The target was a pancreatic secretory trypsin inhibitor-like protein from Archosauria.

Target sequence: MKATVLFLLLSLALCCYQGNAETGGAAGRGTEATCGNYNLRKGCTKIFDPICGTDNLLYGNECLLCFQNLQRNTNVRIKNRGMC

Starting minibinder sequence: DLIIEKLKQMWKISGEMREEILELIENIEHDREASDKEMKRLEKEFKEFERYFERAEREADKNDQVARALMEAIRIDFDIIRRLMAEYRRRRQ

Modelled complex:
């Protein structure tokens, strides 16, 4: 049995499938929020600009999603801008 | 929807309270008597606003995603306001 030949064939097949299999289909849906300037002391702006998180919850704006992640030590990403 | 607009207005108010308290803390050394008077006013208004928010929460449809998002945003402001008021009291002691 030639384990190296099998490994090469598996590597080629994996390369062809990399867009589908490696990401698990779901990994490409979230966009990481831009959270660098937020802090728990100041809070968020009062602008309603809804974001649907990858947890399928609606957030009032991107800052609020960031704030919740910081406060709860989570990593909810943006599933889409706007309503869920 | 009257409840959604009410919640949007309430979120605007809670944000204004938060910002006003932040400014009082930043200027705590400027005029001690004026700052103390404004903080007492804000504490009274905040207590009344909390009661008003509790009534709005009972009216709101908890399955409405927009209402839930707005109520959560207001609750976040309340938590910050409480922390800032406690900070003010510590610095004034």
């Amino acid at each position: 049995m030639k384990a190296t030949v099998l490994f090469l064939l598996l590597s080629l097949a994996l390369c062809c499938y990399q867009g589908n299999a490696e990401t698990g289909g779901a990994a490409g849906r979230g966009t990481e929020a831009t959270c660098g300037n937020y802090n728990l002391r100041k809070g968020c702006t009062k602008i309603f600009d809804p974001i649907c998180g990858t947890d399928n919850l609606l957030y009032g704006n991107e800052c609020l999603l960031c704030f919740q992640n910081l406060q709860r030590n989570t990593n909810v990403r943006i599933k889409n801008r706007g309503m869920c | 929807d009257l409840i959604i607009e009410k919640l949007k207005q309430m979120w605007k108010i809670s944000g204004e309270m938060r910002e006003e308290i932040l400014e009082l803390i930043e200027n705590i050394e400027h005029d001690r008597e004026a700052s103390d008077k404004e903080m007492k006013r804000l504490e009274k208004e905040f207590k009344e606003f909390e009661r008003y928010f509790e009534r709005a929460e009972r009216e709101a449809d908890k399955n409405d995603q927009v209402a839930r998002a707005l109520m959560e945003a207001i609750r976040i402001d309340f938590d910050i306001i409480r922390r800032l008021m406690a900070e003010y009291r510590r610095r004034r002691q």

All structures and all shifts in binding described here came from computation, and none from experiment.

The first mutant was E16P+E87R. Glu16, in the binder's first helix, grazed target Lys46, while Glu87, in the third, formed a salt bridge with target Arg41. The mutant was predicted to bind far more weakly, and the starting sequence remained the working design. No reliable complex emerged. Proline may have disrupted the helix, or the new arginine may have repelled Arg41.

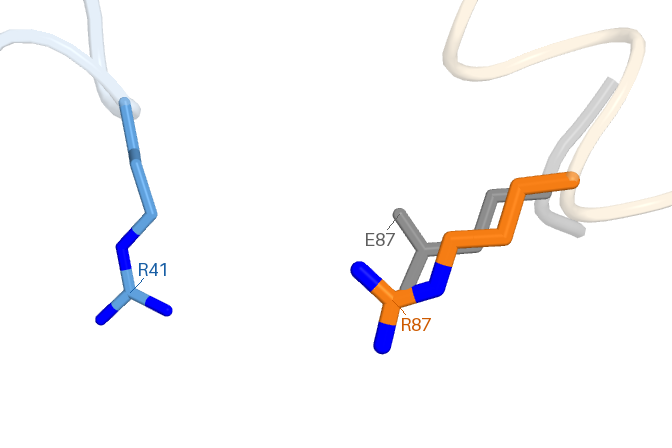
E87R beside target Arg41, with the old side chain in gray, the new one in orange and the target in blue. Only one of the repeated predictions is pictured each time, with dashes for its possible hydrogen bonds; the text follows the consensus of the predictions, so the two can differ.

A73V+E87R paired the same charge reversal with a change at Ala73, which lay against target Leu64 from the third helix. It was expected to be a much weaker binder and could not be placed with confidence. Repulsion from Arg41 was again plausible, but so was crowding by the branched valine.

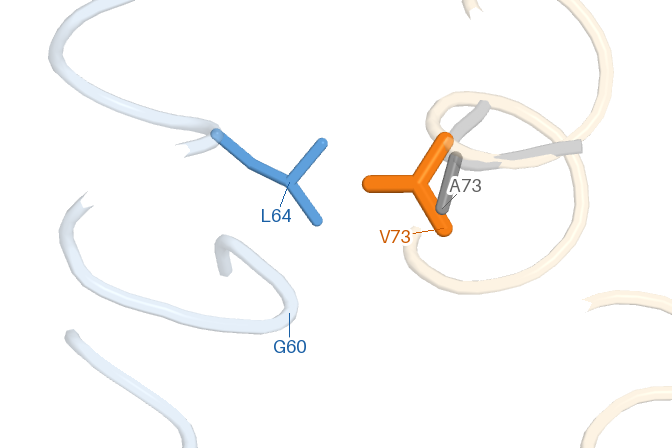
A73V, laid onto the earlier design's pose, with target Gly60 and Leu64.

In L22I+L70E, the binder's Leu22 had rested on target Arg41 and Lys42, and its Leu70 on target Phe48. The pair was computed to be strongly unfavorable, leaving the binding mode uncertain. A carboxylate beside an aromatic ring would be costly to shield from water, although the altered branching at position 22 could also have contributed.

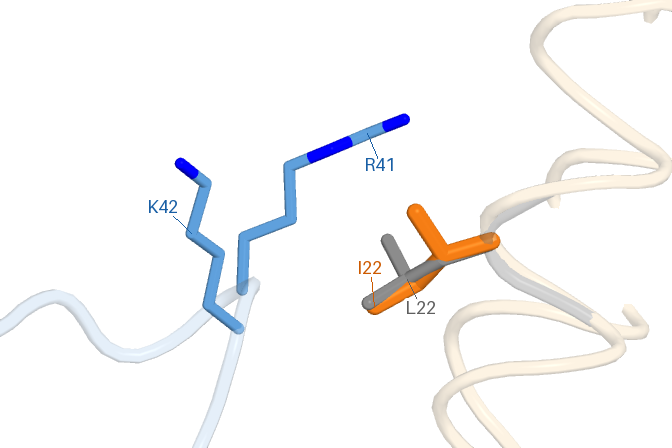
L22I, laid onto the earlier design's pose, with target Arg41 and Lys42.

E16K+R91L changed the glutamate that grazed target Lys46 and a third-helix arginine with no persistent target contact. This mutant was predicted to bind more tightly and became the working design. Lys16 still only brushed Lys46, and Leu91 made no lasting contact. Elsewhere, binder Glu29 gained a salt bridge to target Arg41, while binder Glu72 stopped packing against target Gln68. These contacts offered no clear explanation for the gain.

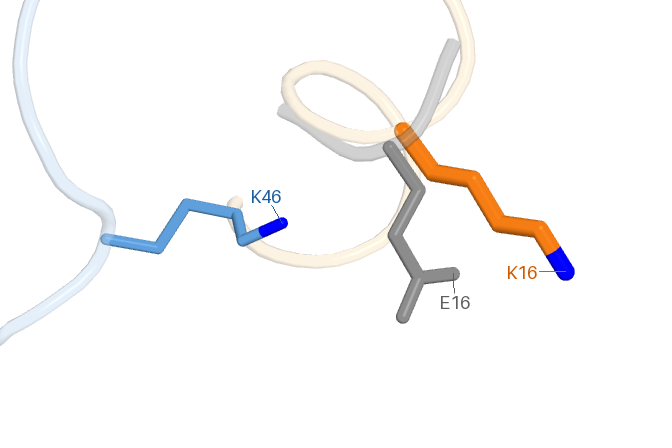
E16K beside target Lys46.

Q65W replaced a third-helix glutamine that lay against target Leu58 and Cys84. The change was predicted to be very harmful, and no dependable pose was found. The rigid indole was probably too bulky for a site that had accommodated a slender, flexible, polar side chain.

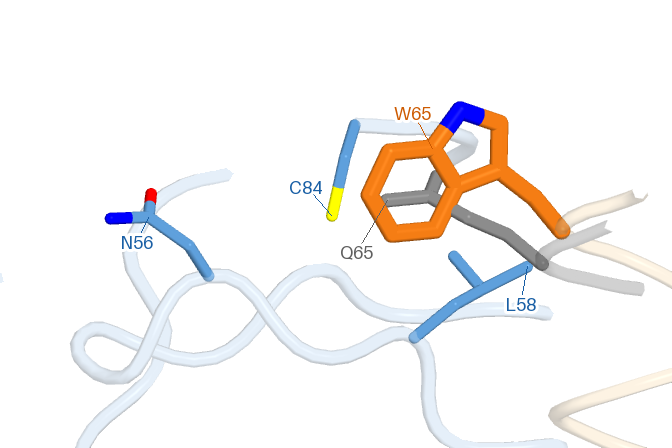
Q65W with target Asn56, Leu58 and Cys84.

W11V+G15V altered neighboring turns of the first helix. Trp11 had nestled among target Lys46, Ile47, Phe48 and Leu64, and Gly15 had just reached Lys46. Binding was predicted to be much weaker, with no trustworthy model of the complex. Valine could hardly cover the broad surface that tryptophan had, and a side chain at position 15 may also have obstructed the target's loop.

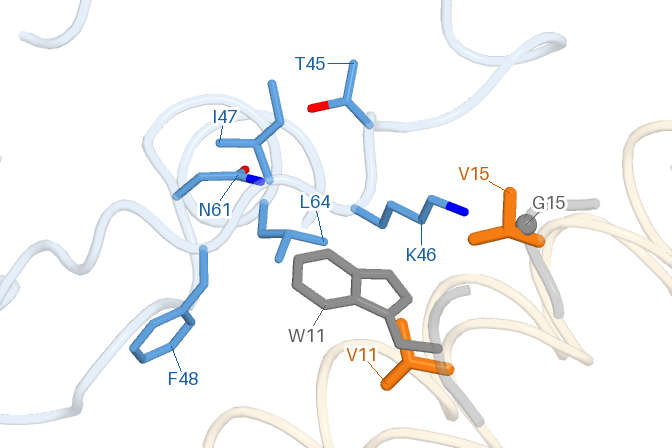
W11V+G15V with target Thr45, Lys46, Ile47, Phe48, Asn61 and Leu64.

K8F changed a first-helix lysine that only skimmed target Phe48. The mutant was expected to be a stronger binder and was carried forward. Phe8 now packed against Phe48, and binder Arg68 settled onto target Leu57, although the bridge from binder Glu29 to Arg41 disappeared. A nonpolar residue presumably suited the edge of this hydrophobic patch better than a charged one.

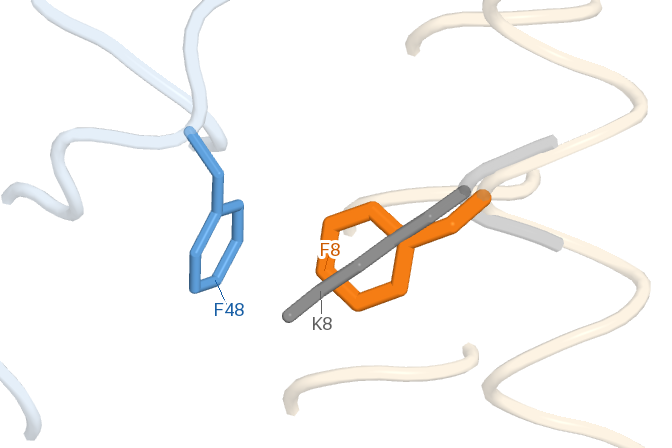
K8F beside target Phe48.

R18G+I25V shortened two first-helix side chains. Arg18 had hydrogen-bonded to the backbone of target Lys42 and Cys44 and leaned on Lys42 and Gly43, whereas Ile25 had only brushed Arg41. The pair was computed to be favorable, and the mutant became the working design. Gly18 made no lasting contact, and Val25 remained marginal. Binder Asp77 replaced Glu19 as the salt-bridge partner of target Lys46, while binder Gln65 and Leu70 regained their packing on target Cys84 and Phe48, respectively. Removing a long, positive side chain beside this basic loop may have let the third helix seat better, though neither change was tested alone.

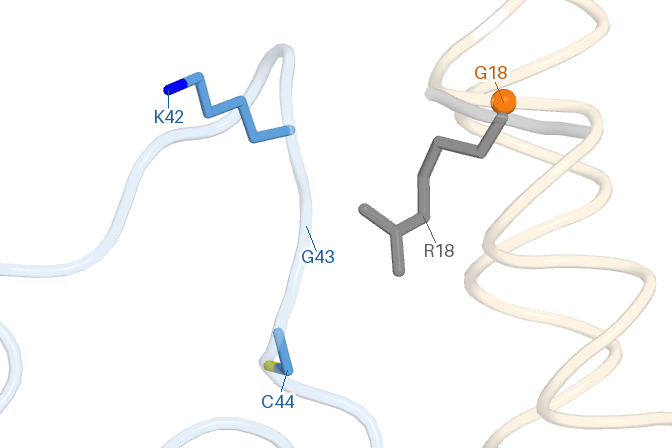
R18G with target Lys42, Gly43 and Cys44.

S35G+I76F combined a change at second-helix Ser35, which had no regular target contact, with one at third-helix Ile76, which packed against target Phe67 and Gln68. Predicted binding was essentially unchanged, and the mutant was not adopted. Gly35 stayed clear of the target. Phe76 kept the contact with Phe67 but not Gln68, and binder Leu70 lost its packing on Phe48. The ring apparently fitted without offering a net advantage.

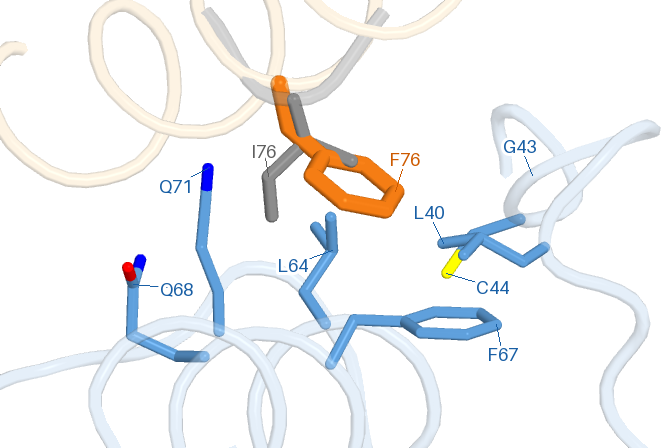
I76F with target Leu40, Gly43, Cys44, Leu64, Phe67, Gln68 and Gln71.

V25A+E26L changed adjacent first-helix residues, both at the fringe of target Arg41. The mutant was predicted to bind more weakly and was set aside. Ala25 now grazed target Leu8 and Leu26 lay against target Val5, both in the hydrophobic N-terminal stretch, while binder Leu22 no longer packed on Arg41. Replacing an acid with leucine may have made this surface less suited to the basic loop, and the new contacts apparently did not compensate.

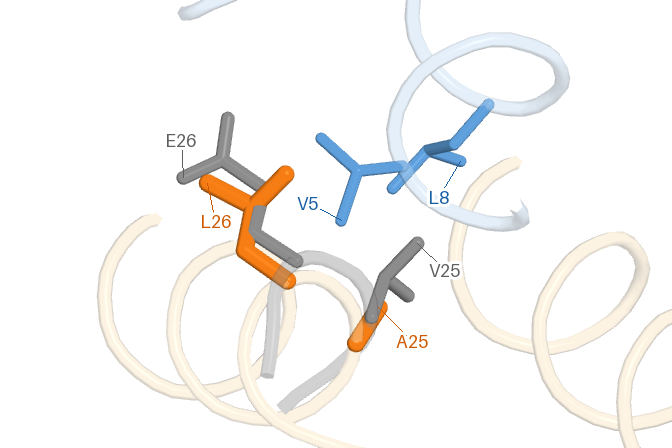
V25A+E26L with target Val5 and Leu8, the old binder laid onto the new pose.

In L22Y+D79G, binder Leu22 had rested on target Arg41 and Lys42, and Asp79 of the third helix had hydrogen-bonded to target Gln71. The changes were predicted to be harmless but no improvement, so the working design stood. Tyr22 covered the same residues, while Gly79 lost touch with the target. Binder Glu26 gained a bridge to Arg41, and binder Gln65 left Cys84. The long target side chains seemed to accept a ring as readily as leucine, and the bond to Gln71 appeared dispensable.

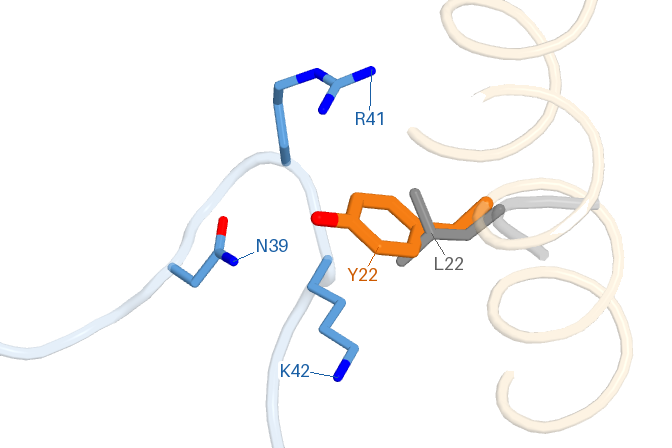
L22Y with target Asn39, Arg41 and Lys42.

A56V+I76F again replaced the isoleucine lying on target Phe67 and Gln68, this time alongside a second-helix alanine with no sustained target contact. The mutant was expected to bind about as well as the working design and was not kept. Val56 remained off the interface, while Phe76 reached target Leu40, Leu64, Phe67 and Gln71. Both mutants carrying Phe76 thus suggested room for a larger residue, but a wider reach did not bring tighter predicted binding.

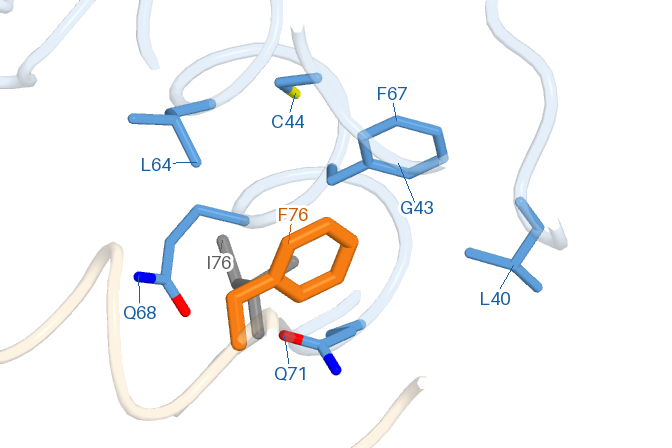
I76F in the A56V+I76F mutant, with target Leu40, Gly43, Cys44, Leu64, Phe67, Gln68 and Gln71.

F8V removed the binder ring that packed against target Phe48. The change was computed to be neutral, and Phe8 was retained. Val8 made no steady contact. Binder Glu29 bridged to target Arg41, and binder Ile80 and Leu84 packed against that arginine, while binder Gln65 lost its contact with Cys84 and a hydrogen bond to the backbone of target Asn56. The earlier benefit of K8F may therefore have owed more to removing lysine than to aromatic packing, unless these rearrangements offset the loss.

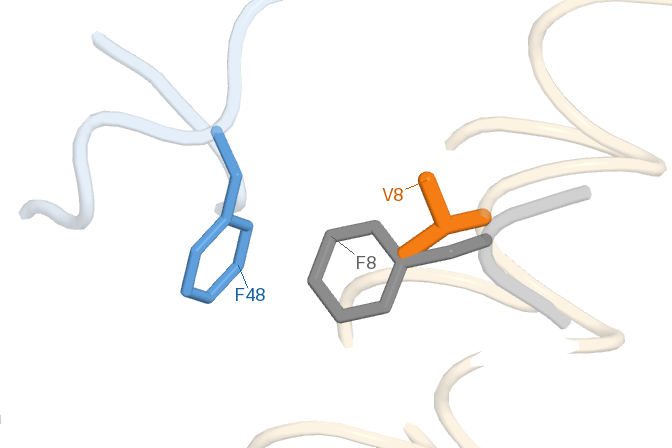
F8V beside target Phe48.

L70M+D79V changed the binder leucine on target Phe48 and the aspartate bonded to target Gln71. Little difference in binding was predicted, and the working design was kept. Met70 still packed on Phe48, Val79 only brushed Gln71, and binder Gln65 lost its contacts with Asn56 and Cys84. The contrast with the mutant carrying Glu70 suggested that nonpolar character mattered more there than exact shape.

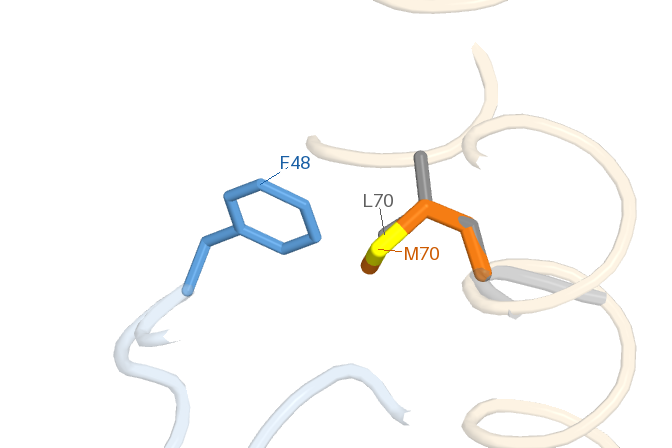
L70M beside target Phe48.

V25Q+A73L enlarged the binder valine at the edge of target Arg41 and the alanine against target Leu64. The mutant was expected to be a far weaker binder, and its placement was unresolved. As with valine earlier, a larger residue at position 73 may have held the third helix away from the target, although Gln25 could not be excluded as a cause.

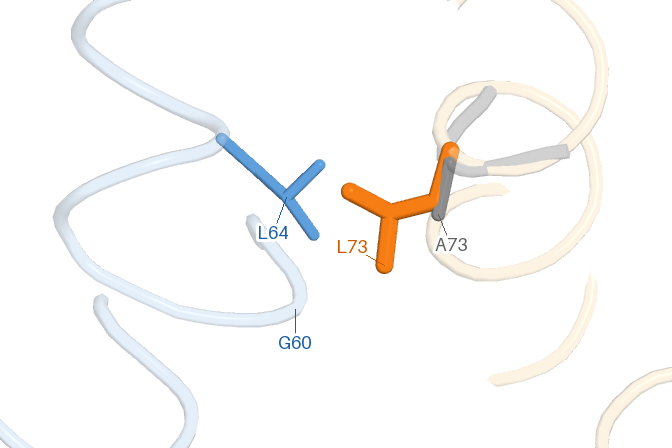
A73L, laid onto the earlier design's pose, with target Gly60 and Leu64.

L22A+A69L trimmed the binder leucine on target Arg41 and Lys42 and enlarged a third-helix alanine that sat against the target strand at Leu58 and Tyr59. The combination was predicted to be very harmful and gave no credible complex. Leucine may have collided with the strand, alanine may have left the basic loop poorly covered, or both.

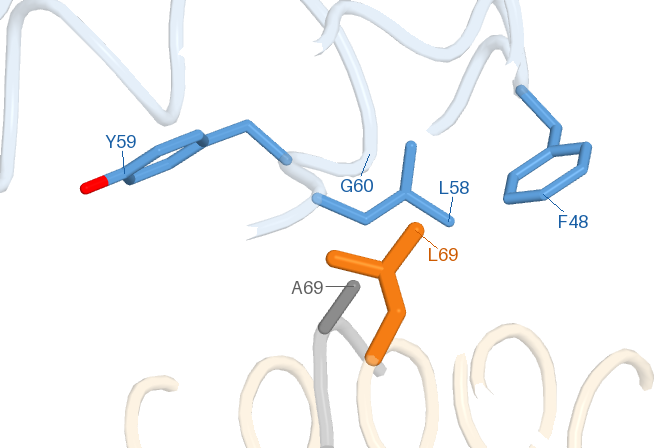
A69L with target Phe48, Leu58, Tyr59 and Gly60.

K40E reversed the charge of a second-helix lysine that had no stable contact with the target. It was predicted to be harmless, but offered no gain and was not adopted. Glu40 likewise stayed away from the target, which probably explained the indifference.

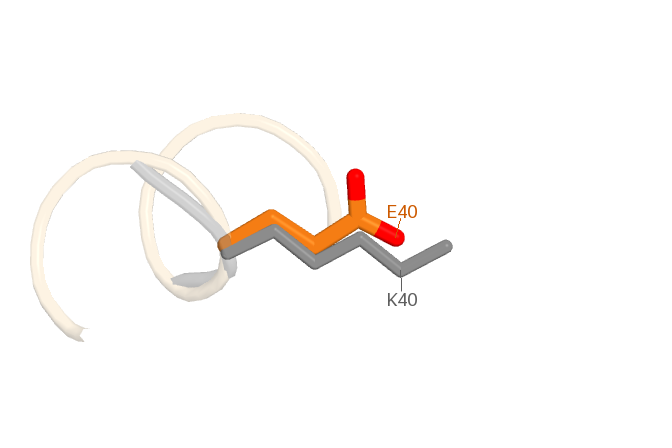
K40E, the old binder laid onto the new pose, with no target residue near enough to be drawn.

A73L+L84I changed the binder alanine on target Leu64 and a third-helix leucine that just reached target Arg41. The pair was computed to be highly unfavorable, with no convincing pose. Every mutant that enlarged Ala73 had now fared badly, whatever the accompanying change, which pointed to a tight steric limit there even though no such change was made alone.

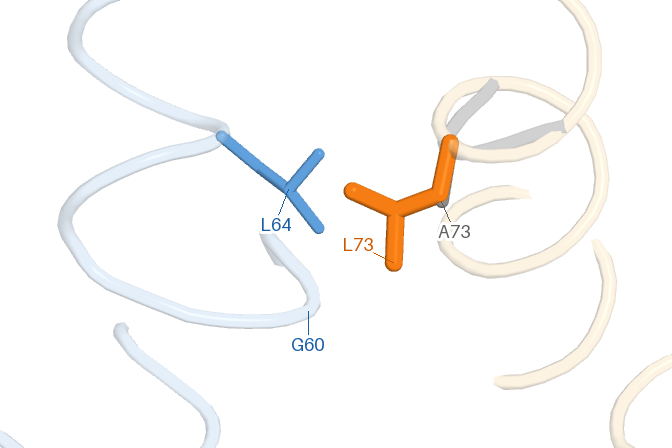
A73L in the A73L+L84I mutant, laid onto the earlier design's pose, with target Gly60 and Leu64.

I80L+L84V altered successive turns of the third helix, where Ile80 packed against target Phe67 and Leu84 skimmed target Arg41. This mutant was predicted to bind more weakly and was discarded. Leu80 still met Phe67, but Val84 made no lasting contact. Binder Leu22 came off Arg41, and binder Gln65 lost Asn56 and Cys84. Losses so far apart suggested that a small difference in shape had shifted the seating of the whole binder.

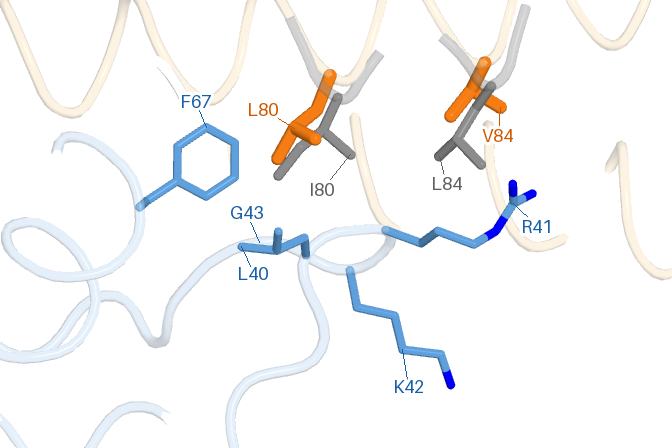
I80L+L84V with target Leu40, Arg41, Lys42, Gly43 and Phe67.

The best design overall therefore carried K8F+E16K+R18G+I25V+R91L. It had a confidently modelled interface and was predicted to bind far more tightly than the starting minibinder.

Final sequence: DLIIEKLFQMWKISGKMGEEILELVENIEHDREASDKEMKRLEKEFKEFERYFERAEREADKNDQVARALMEAIRIDFDIIRRLMAEYRRLRQ

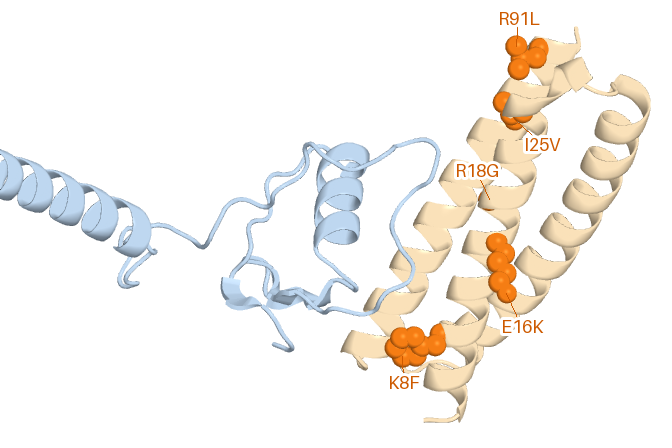
The final complex, with the target in pale blue, the binder in pale orange and the side chains that differ from the start as orange spheres.

Taken together, the predictions favored a binder that covered the target's hydrophobic surface around Phe48, Leu64 and Phe67. Binder Trp11 supplied a broad aromatic side chain, supported by nonpolar residues at positions 66, 70, 76 and 80. Position 70 accepted leucine or methionine, position 76 isoleucine or phenylalanine, and position 8 phenylalanine or valine in place of lysine. Alanine appeared best at binder positions 69 and 73, where the third helix lay close to the target, and glutamine was preferred to tryptophan at position 65.

Along the target's basic loop, the models favored leucine or tyrosine at binder position 22 and retained acidic partners, Glu87 for Arg41 and Asp77 for Lys46. Binder Glu72 also paired with target Arg72. The hydrogen bonds made by binder Arg18 and Asp79 appeared expendable. The predictions argued most clearly against bulk at binder positions 65 and 73. With less certainty, because the changes came in pairs, they also argued against enlarging Gly15 or Ala69, shrinking Trp11 or Leu22, putting proline in the first helix, placing an acid against target Phe48, or facing target Arg41 with another positive charge.